A binder for this site on ubiquitin-60S ribosomal protein L40-like, from Percomorphaceae, faces mixed chemistry. The strands present hydrophobic side chains among charged ones, while the glycine-rich loop that follows offers long stretches of little but backbone. Every structure and binding effect described here comes from computation, not measurement.

The target: MPRIYQVVVHGLRGEKMIIDLCNTEEQMKSMTVLQLKKKIFQKLPEGVGSDDLRLIFGDQALDEDSTLLCKYGVQHLSTIHIVIKVPGGGFPEKGDGGMGDKDKSQSMEKLAKF

The starting design, a three-helix minibinder of 86 residues: SEELYKIAMEFLINLLEQHREMVKSGKYKNKSRKFKKKQIKAHKKIIAELQIMLDALIAKGAPFYLRLAIKDNIEIFKKHIKRLKQ

Modelled complex:
Amino acid sequence: MPRIYQVVVHGLRGEKMIIDLCNTEEQMKSMTVLQLKKKIFQKLPEGVGSDDLRLIFGDQALDEDSTLLCKYGVQHLSTIHIVIKVPGGGFPEKGDGGMGDKDKSQSMEKLAKF
Amino acid sequence: SEELYKIAMEFLINLLEQHREMVKSGKYKNKSRKFKKKQIKAHKKIIAELQIMLDALIAKGAPFYLRLAIKDNIEIFKKHIKRLKQ
Repeated sequence: MPRIYQVVVHGLRGEKMIIDLCNTEEQMKSMTVLQLKKKIFQKLPEGVGSDDLRLIFGDQALDEDSTLLCKYGVQHLSTIHIVIKVPGGGFPEKGDGGMGDKDKSQSMEKLAKF
Repeated sequence: SEELYKIAMEFLINLLEQHREMVKSGKYKNKSRKFKKKQIKAHKKIIAELQIMLDALIAKGAPFYLRLAIKDNIEIFKKHIKRLKQ
């Protein structure tokens, strides 16, 4: 039995963060997705709201805030990935759809080189 | 796969920043038919770019969480196009 239940979170820039969740198996069994999101959000830089983020564990998106982590199979040292959920609406007219040619070219060039 | 993650997140972060700049400028509140048509065009182009990213991630064997992140954003933009057409 671990003394501190933790998860590994991959942040927005690829950094790995160890997030302390709780101290007992009973607490771990009762922890919800919402509680996890609150702990992760406290460690994120300003400018990214909790509504802009989505958490993914394995092949599952943790979308149901009231659901227990254990129902998803999250346990000690599970890996969670943060991804961005971009709001629709309101994009610049210049650059044909809100992404400049330089930014698009750079992203696609990096992907092609991989 | 960490490099693919960084590339995909950089792409999405750029889109988020562009959206926030548009909101800050106040132009987002324009309700004219002409502006809505331009917004639909912009969203369709972004969807096409997201689809190119998704196809490339699939071809390079990207893990499910990356493919899901891109696919979900495509659906968000499709939903917004429907709202703009109303």

The first mutant puts histidine in place of Leu57 and arginine in place of Lys60, on binder helix 2. Leu57 grazes target Leu111, while Lys60 rests on target Leu111 and Phe114 and hydrogen-bonds to the latter's backbone. Predicted binding is essentially unchanged, so the starting design remains the current lead. His57 settles against Leu111 and Arg60 bonds to both target residues' backbones, apparently an even exchange.

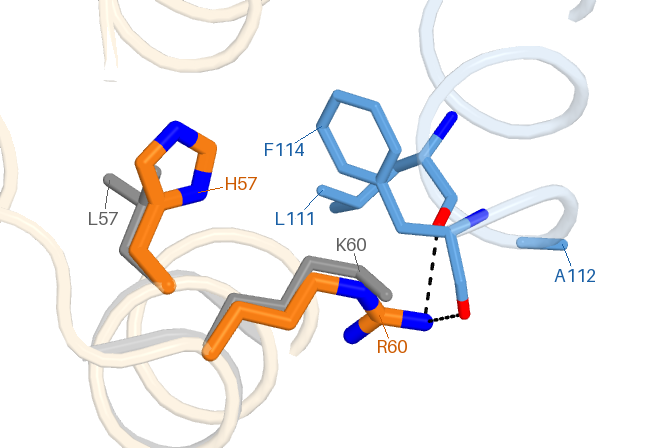
Arginine in place of Lys60 and histidine in place of Leu57 near target Leu111 and Phe114, with old side chains gray, new ones orange and target residues blue. Throughout, dashed lines are the polar contacts of just the one model drawn; some don't hold up in repeat predictions, and the text doesn't count them.

On helix 3, Asn73 hydrogen-bonds to the backbone of target Ile84 and Val86. Leucine in its place is predicted to be severely damaging. The mutant cannot be placed reliably on the target, but leucine's side chain cannot form those bonds, which is the likely cause.

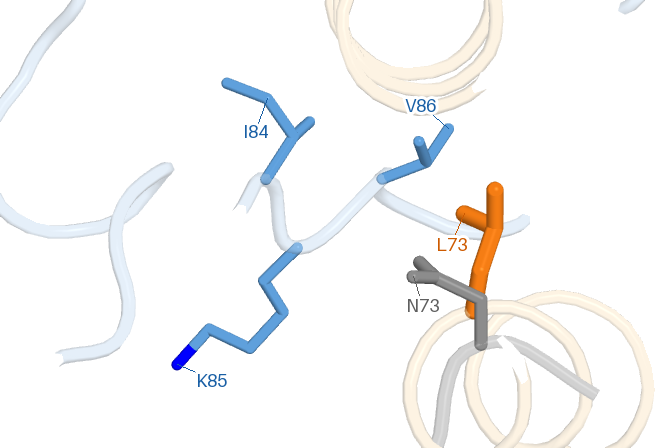
Leucine in place of Asn73, laid onto the earlier pose beside target Ile84, Lys85 and Val86.

Next come leucine in place of Glu2, tryptophan in place of Lys6 and histidine in place of Ala42. Glu2 brushes target Gly14, Lys6 lies against it, and Ala42 meets target Gly97. The set is predicted to be tolerated, without gain, and is not kept. Of the three, only Trp6 even skims the target, at Arg13; the binder shifts, and new contacts elsewhere seem to offset lost ones.

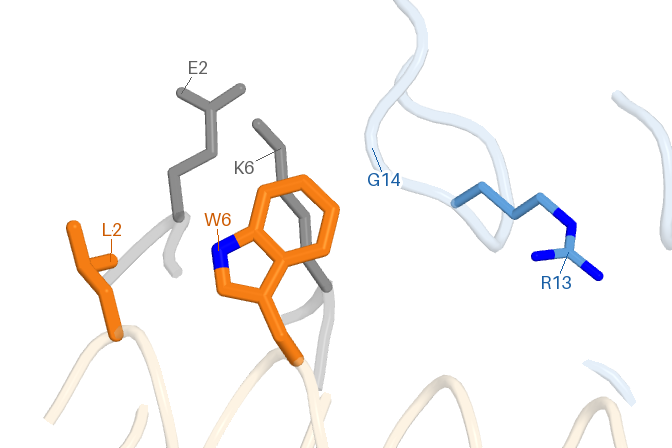
Tryptophan in place of Lys6 and leucine in place of Glu2 near target Arg13 and Gly14, with the old binder laid onto the new pose.

Lysine in place of Glu17 reverses a charge on helix 1, at a position without steady target contact. This mutant is predicted to bind more tightly and becomes the current lead. Lys17 has no steady partner either. Binder Lys41 gains a salt bridge to target Glu93, but nothing at the mutated position explains the result.

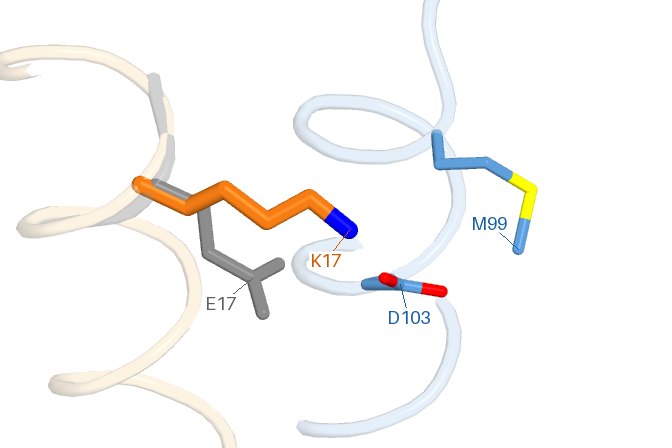
Lysine in place of Glu17, with target Met99 and Asp103.

Binder Ile76 leans on target Lys85. Glutamate in its place is expected to help, and is carried forward. One might suspect a salt bridge to the lysine, yet none appears: Glu76 only grazes target Val86 and Gly88, leaving the gain unexplained.

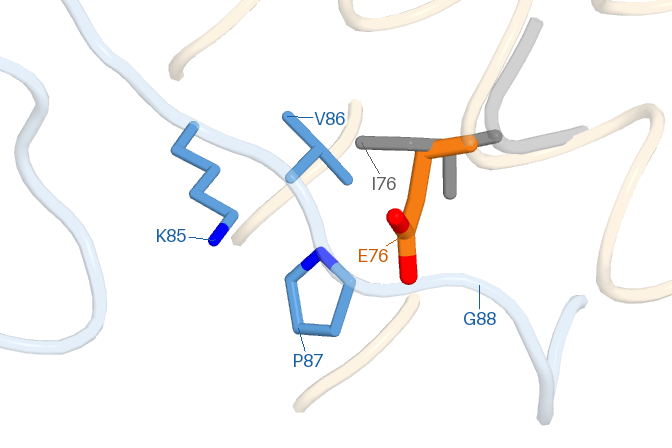
Glutamate in place of Ile76, beside target Lys85 through Gly88.

The next mutant has proline in place of Met9, a helix 1 residue nestled against target Val83 and Ile84. Predicted binding is reduced. Pro9 touches target Leu12 instead, and binder Tyr5 loses hydrogen bonds to the target backbone. In this sequence, new contacts with target Arg13 apparently fail to compensate.

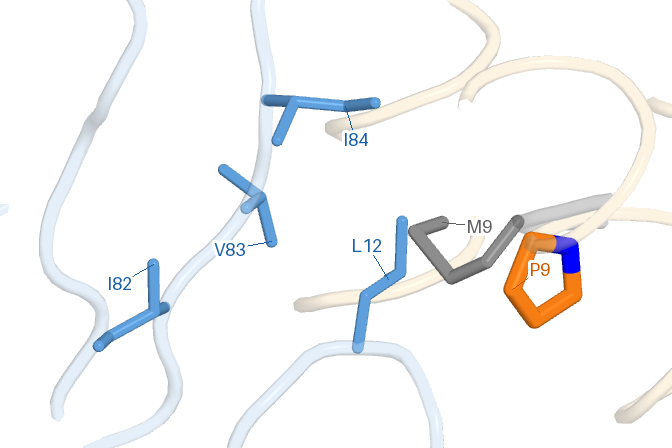
Proline in place of Met9, with target Leu12, Val83 and Ile84.

Arginine in place of Met9 alters the same hydrophobic contact. It is predicted to be tolerated but no better, so the current lead stands. Arg9 lies along target Arg13, and binder Glu3 pairs with target Lys110. Binder Tyr5 loses the same bonds as before, so that loss alone is unlikely to explain the proline result.

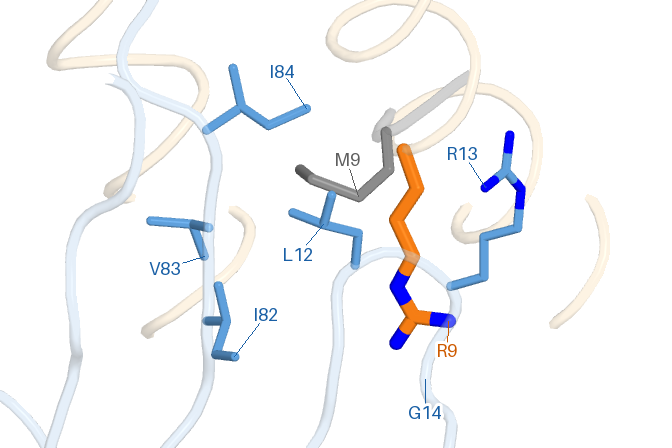
Arginine in place of Met9, with target Arg13, Val83 and Ile84.

Binder His19 sits against target Pro87 and Phe91 and hydrogen-bonds to the backbone of Gly89 and Gly90. With methionine in its place, the design is far less likely to bind, by the model. Met19 touches that whole stretch of loop but makes neither bond, suggesting that packing cannot replace a polar partner here.

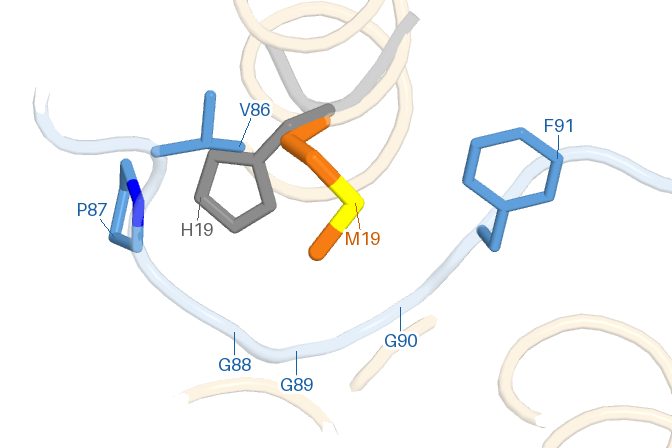
Methionine in place of His19, along target Val86 through Phe91.

Phenylalanine in place of Leu16 enlarges a binder side chain that touches target Asp52. The mutation is expected to hurt. The ring also reaches target Ile84 and Pro87, but binder His19 loses its bond to target Gly90, and binder Arg20 its salt bridge to Asp52. The extra bulk may displace these polar neighbors.

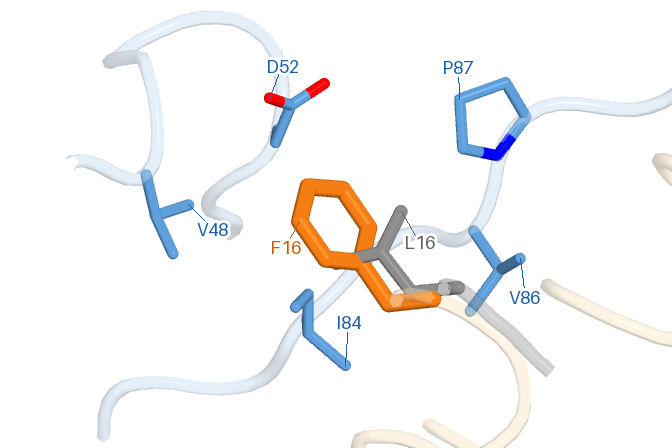
Phenylalanine in place of Leu16, near target Asp52, Ile84 and Pro87.

Another mutant combines arginine in place of Gln18, asparagine in place of Glu49 and isoleucine in place of Glu76. Gln18 contacts target Phe91, Glu49 forms a salt bridge with target Lys104, and Glu76 skims the loop. It is predicted to bind more weakly. Arg18 reaches target Pro92 and the Met99 backbone, Ile76 regains target Lys85, and Asn49 merely touches Lys104. The lost charge pair may matter, though isoleucine alone has already fared worse than glutamate at position 76.

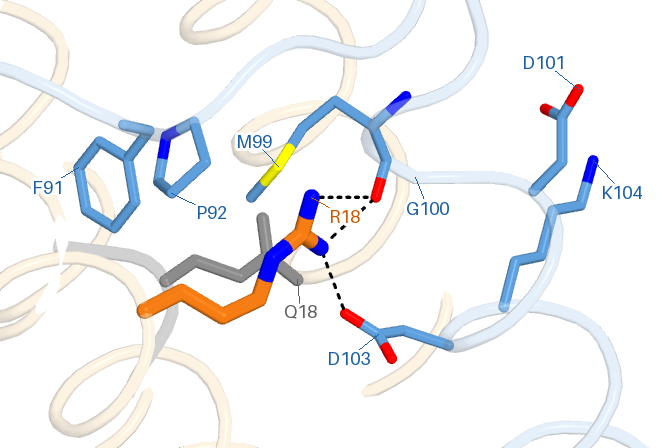
Arginine in place of Gln18, with target Phe91, Pro92 and Met99.

Proline in place of Met9 is now paired with isoleucine in place of Glu76, changing the contact with target Val83 and Ile84 and the light touch on the loop. Predicted binding is improved, and both mutations enter the current lead. The binder shifts: Pro9 meets target Leu12, Ile76 meets target Lys85, and binder Glu10 and Ile13 engage target Arg13, while the start of helix 1 loses contacts with target Phe114. Each residue alone compares unfavorably with the previous lead, so the benefit seems to depend on the combination, perhaps through the new pose.

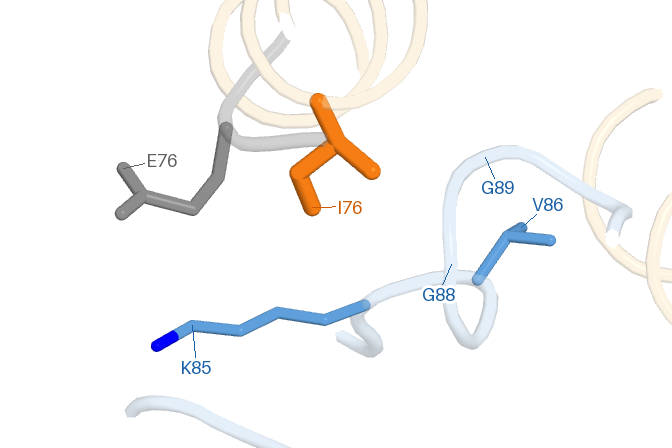
Isoleucine in place of Glu76, beside target Lys85, Val86 and Gly88.

Then come threonine in place of His43, isoleucine in place of Leu68 and asparagine in place of His80. The histidines bond to the backbone of target Gly89 and Gly88, respectively, and Leu68 rests on target Arg54 and Ile56. The trio is predicted to be advantageous and is kept. Thr43 has no steady contact, Ile68 retains Ile56, and Asn80 touches Gly88. Binder Arg83 gains a bond to the target's Phe91 backbone, possibly because smaller side chains let the loop resettle, but no single mutation can be credited.

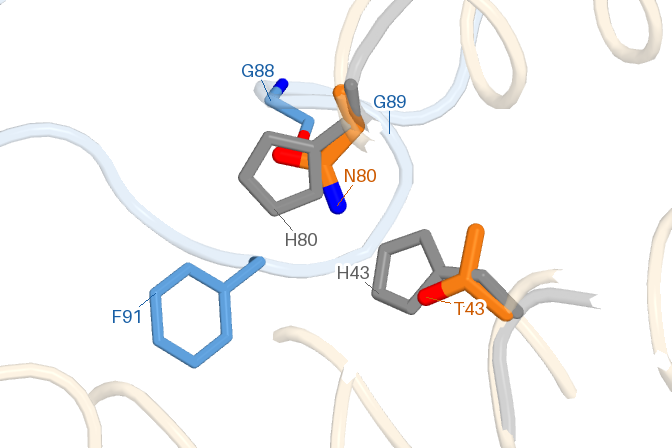
Asparagine in place of His80 and threonine in place of His43, near target Gly88, Gly89 and Phe91.

On helix 3, Phe64 covers target Ile56, Asp59 and Gln60, and Phe77 covers target Val86, Gly89 and Gly90. Histidine in place of Phe64 with serine in place of Phe77 is expected to hurt badly. His64 keeps only Asp59, Ser77 makes no lasting contact, and the pose moves. Lost hydrophobic burial is the probable cause, although the two rings' contributions cannot be separated.

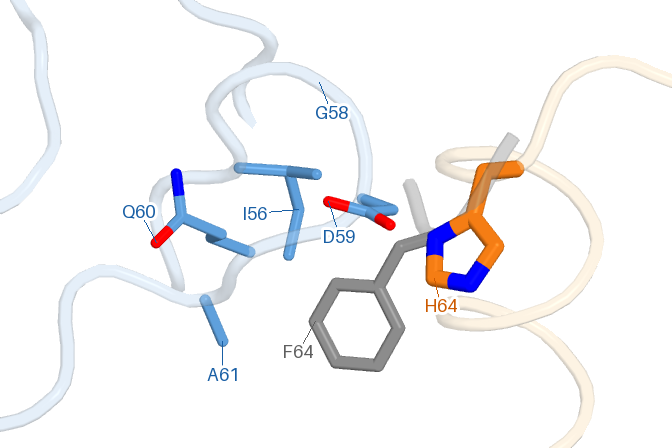
Histidine in place of Phe64, with target Ile56, Asp59 and Gln60.

On helix 1, Leu16 now lies among target Ile84, Val86 and Met108, and Val23 against target Pro92 and Ser105. With arginine in place of Leu16 and tyrosine in place of Val23, predicted binding is greatly reduced. Arg16 finds a salt bridge to target Asp52, but the binder shifts, Tyr23 has no steady partner, and binder His19 loses Pro92 and Ser105. One or both replacements may be too large for this face.

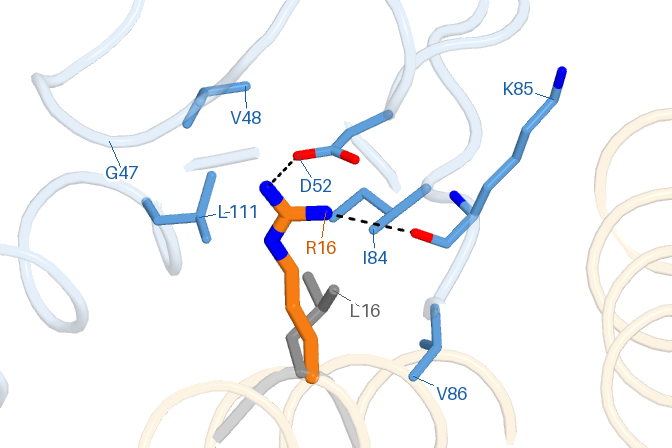
Arginine in place of Leu16 near target Asp52, Ile84 and Leu111, with the old binder laid onto the new pose.

In the current lead, His19 bonds to the backbone of target Pro87 and touches Gly90, Pro92 and Ser105. Arginine in its place leaves predicted binding about the same and is not adopted. Arg19 preserves the backbone bond and adds one to target Ser105, while binder Arg20 loses its own bond to that serine. Though the pose differs from the methionine mutant's, both results fit a need for a hydrogen-bond donor.

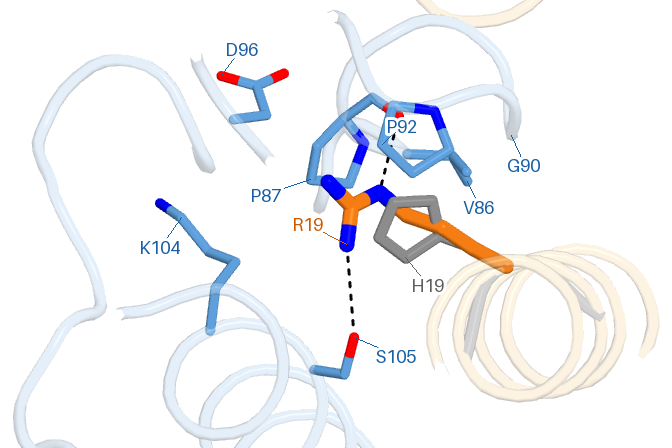
Arginine in place of His19, with target Pro87, Gly90, Pro92 and Ser105.

Binder Glu10 forms a salt bridge with target Arg13. Lysine in its place is predicted to be tolerated, with no advantage, and the current lead stays. Lys10 has no steady target contact, so the bridge probably contributes little, as is common for charge pairs exposed to water.

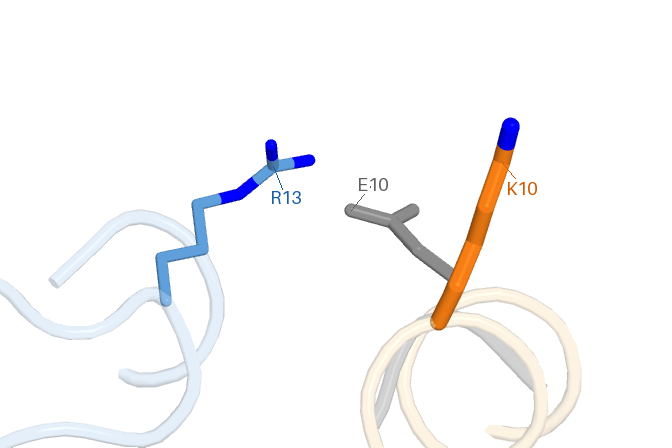
Lysine in place of Glu10, beside target Arg13.

The best design carries Pro9, Lys17, Thr43, Ile68 and Asn80, with position 76 back at its original isoleucine. It is predicted to bind far more tightly than the start, and its interface is modelled with confidence.

The final sequence: SEELYKIAPEFLINLLKQHREMVKSGKYKNKSRKFKKKQIKATKKIIAELQIMLDALIAKGAPFYLRIAIKDNIEIFKKNIKRLKQ

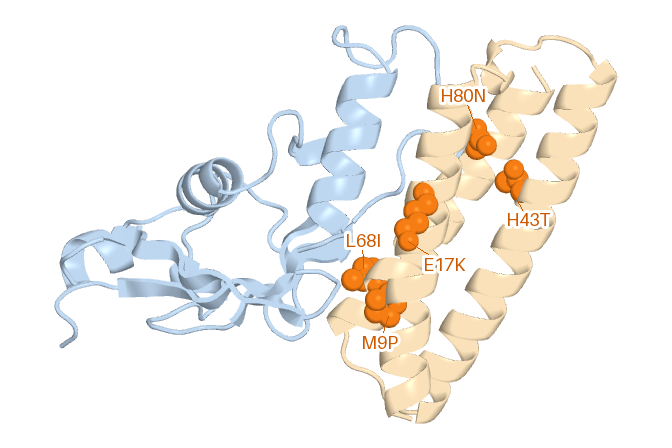
The final complex, with the target pale blue, the binder pale orange and side chains that differ from the start as orange spheres.

The predictions favor a binder that offers hydrogen bonds to this target's exposed backbone: an amide at binder position 73 for target Ile84 and Val86, and a donor such as histidine or arginine at position 19 for the loop. Around these they favor hydrophobic packing, with compact binder Leu16 and Val23 on helix 1, and aromatic Phe64 and Phe77 over target Ile56 and Val86, though the last three are tested only in paired mutations. Lysine is preferred to glutamate at binder position 17, Pro9 is favored alongside Ile76 but not Glu76, and the charge at position 10 seems to matter little. What they advise against is swapping the donors at 19 and 73 for nonpolar side chains, enlarging position 16, or giving up both helix 3 phenylalanines.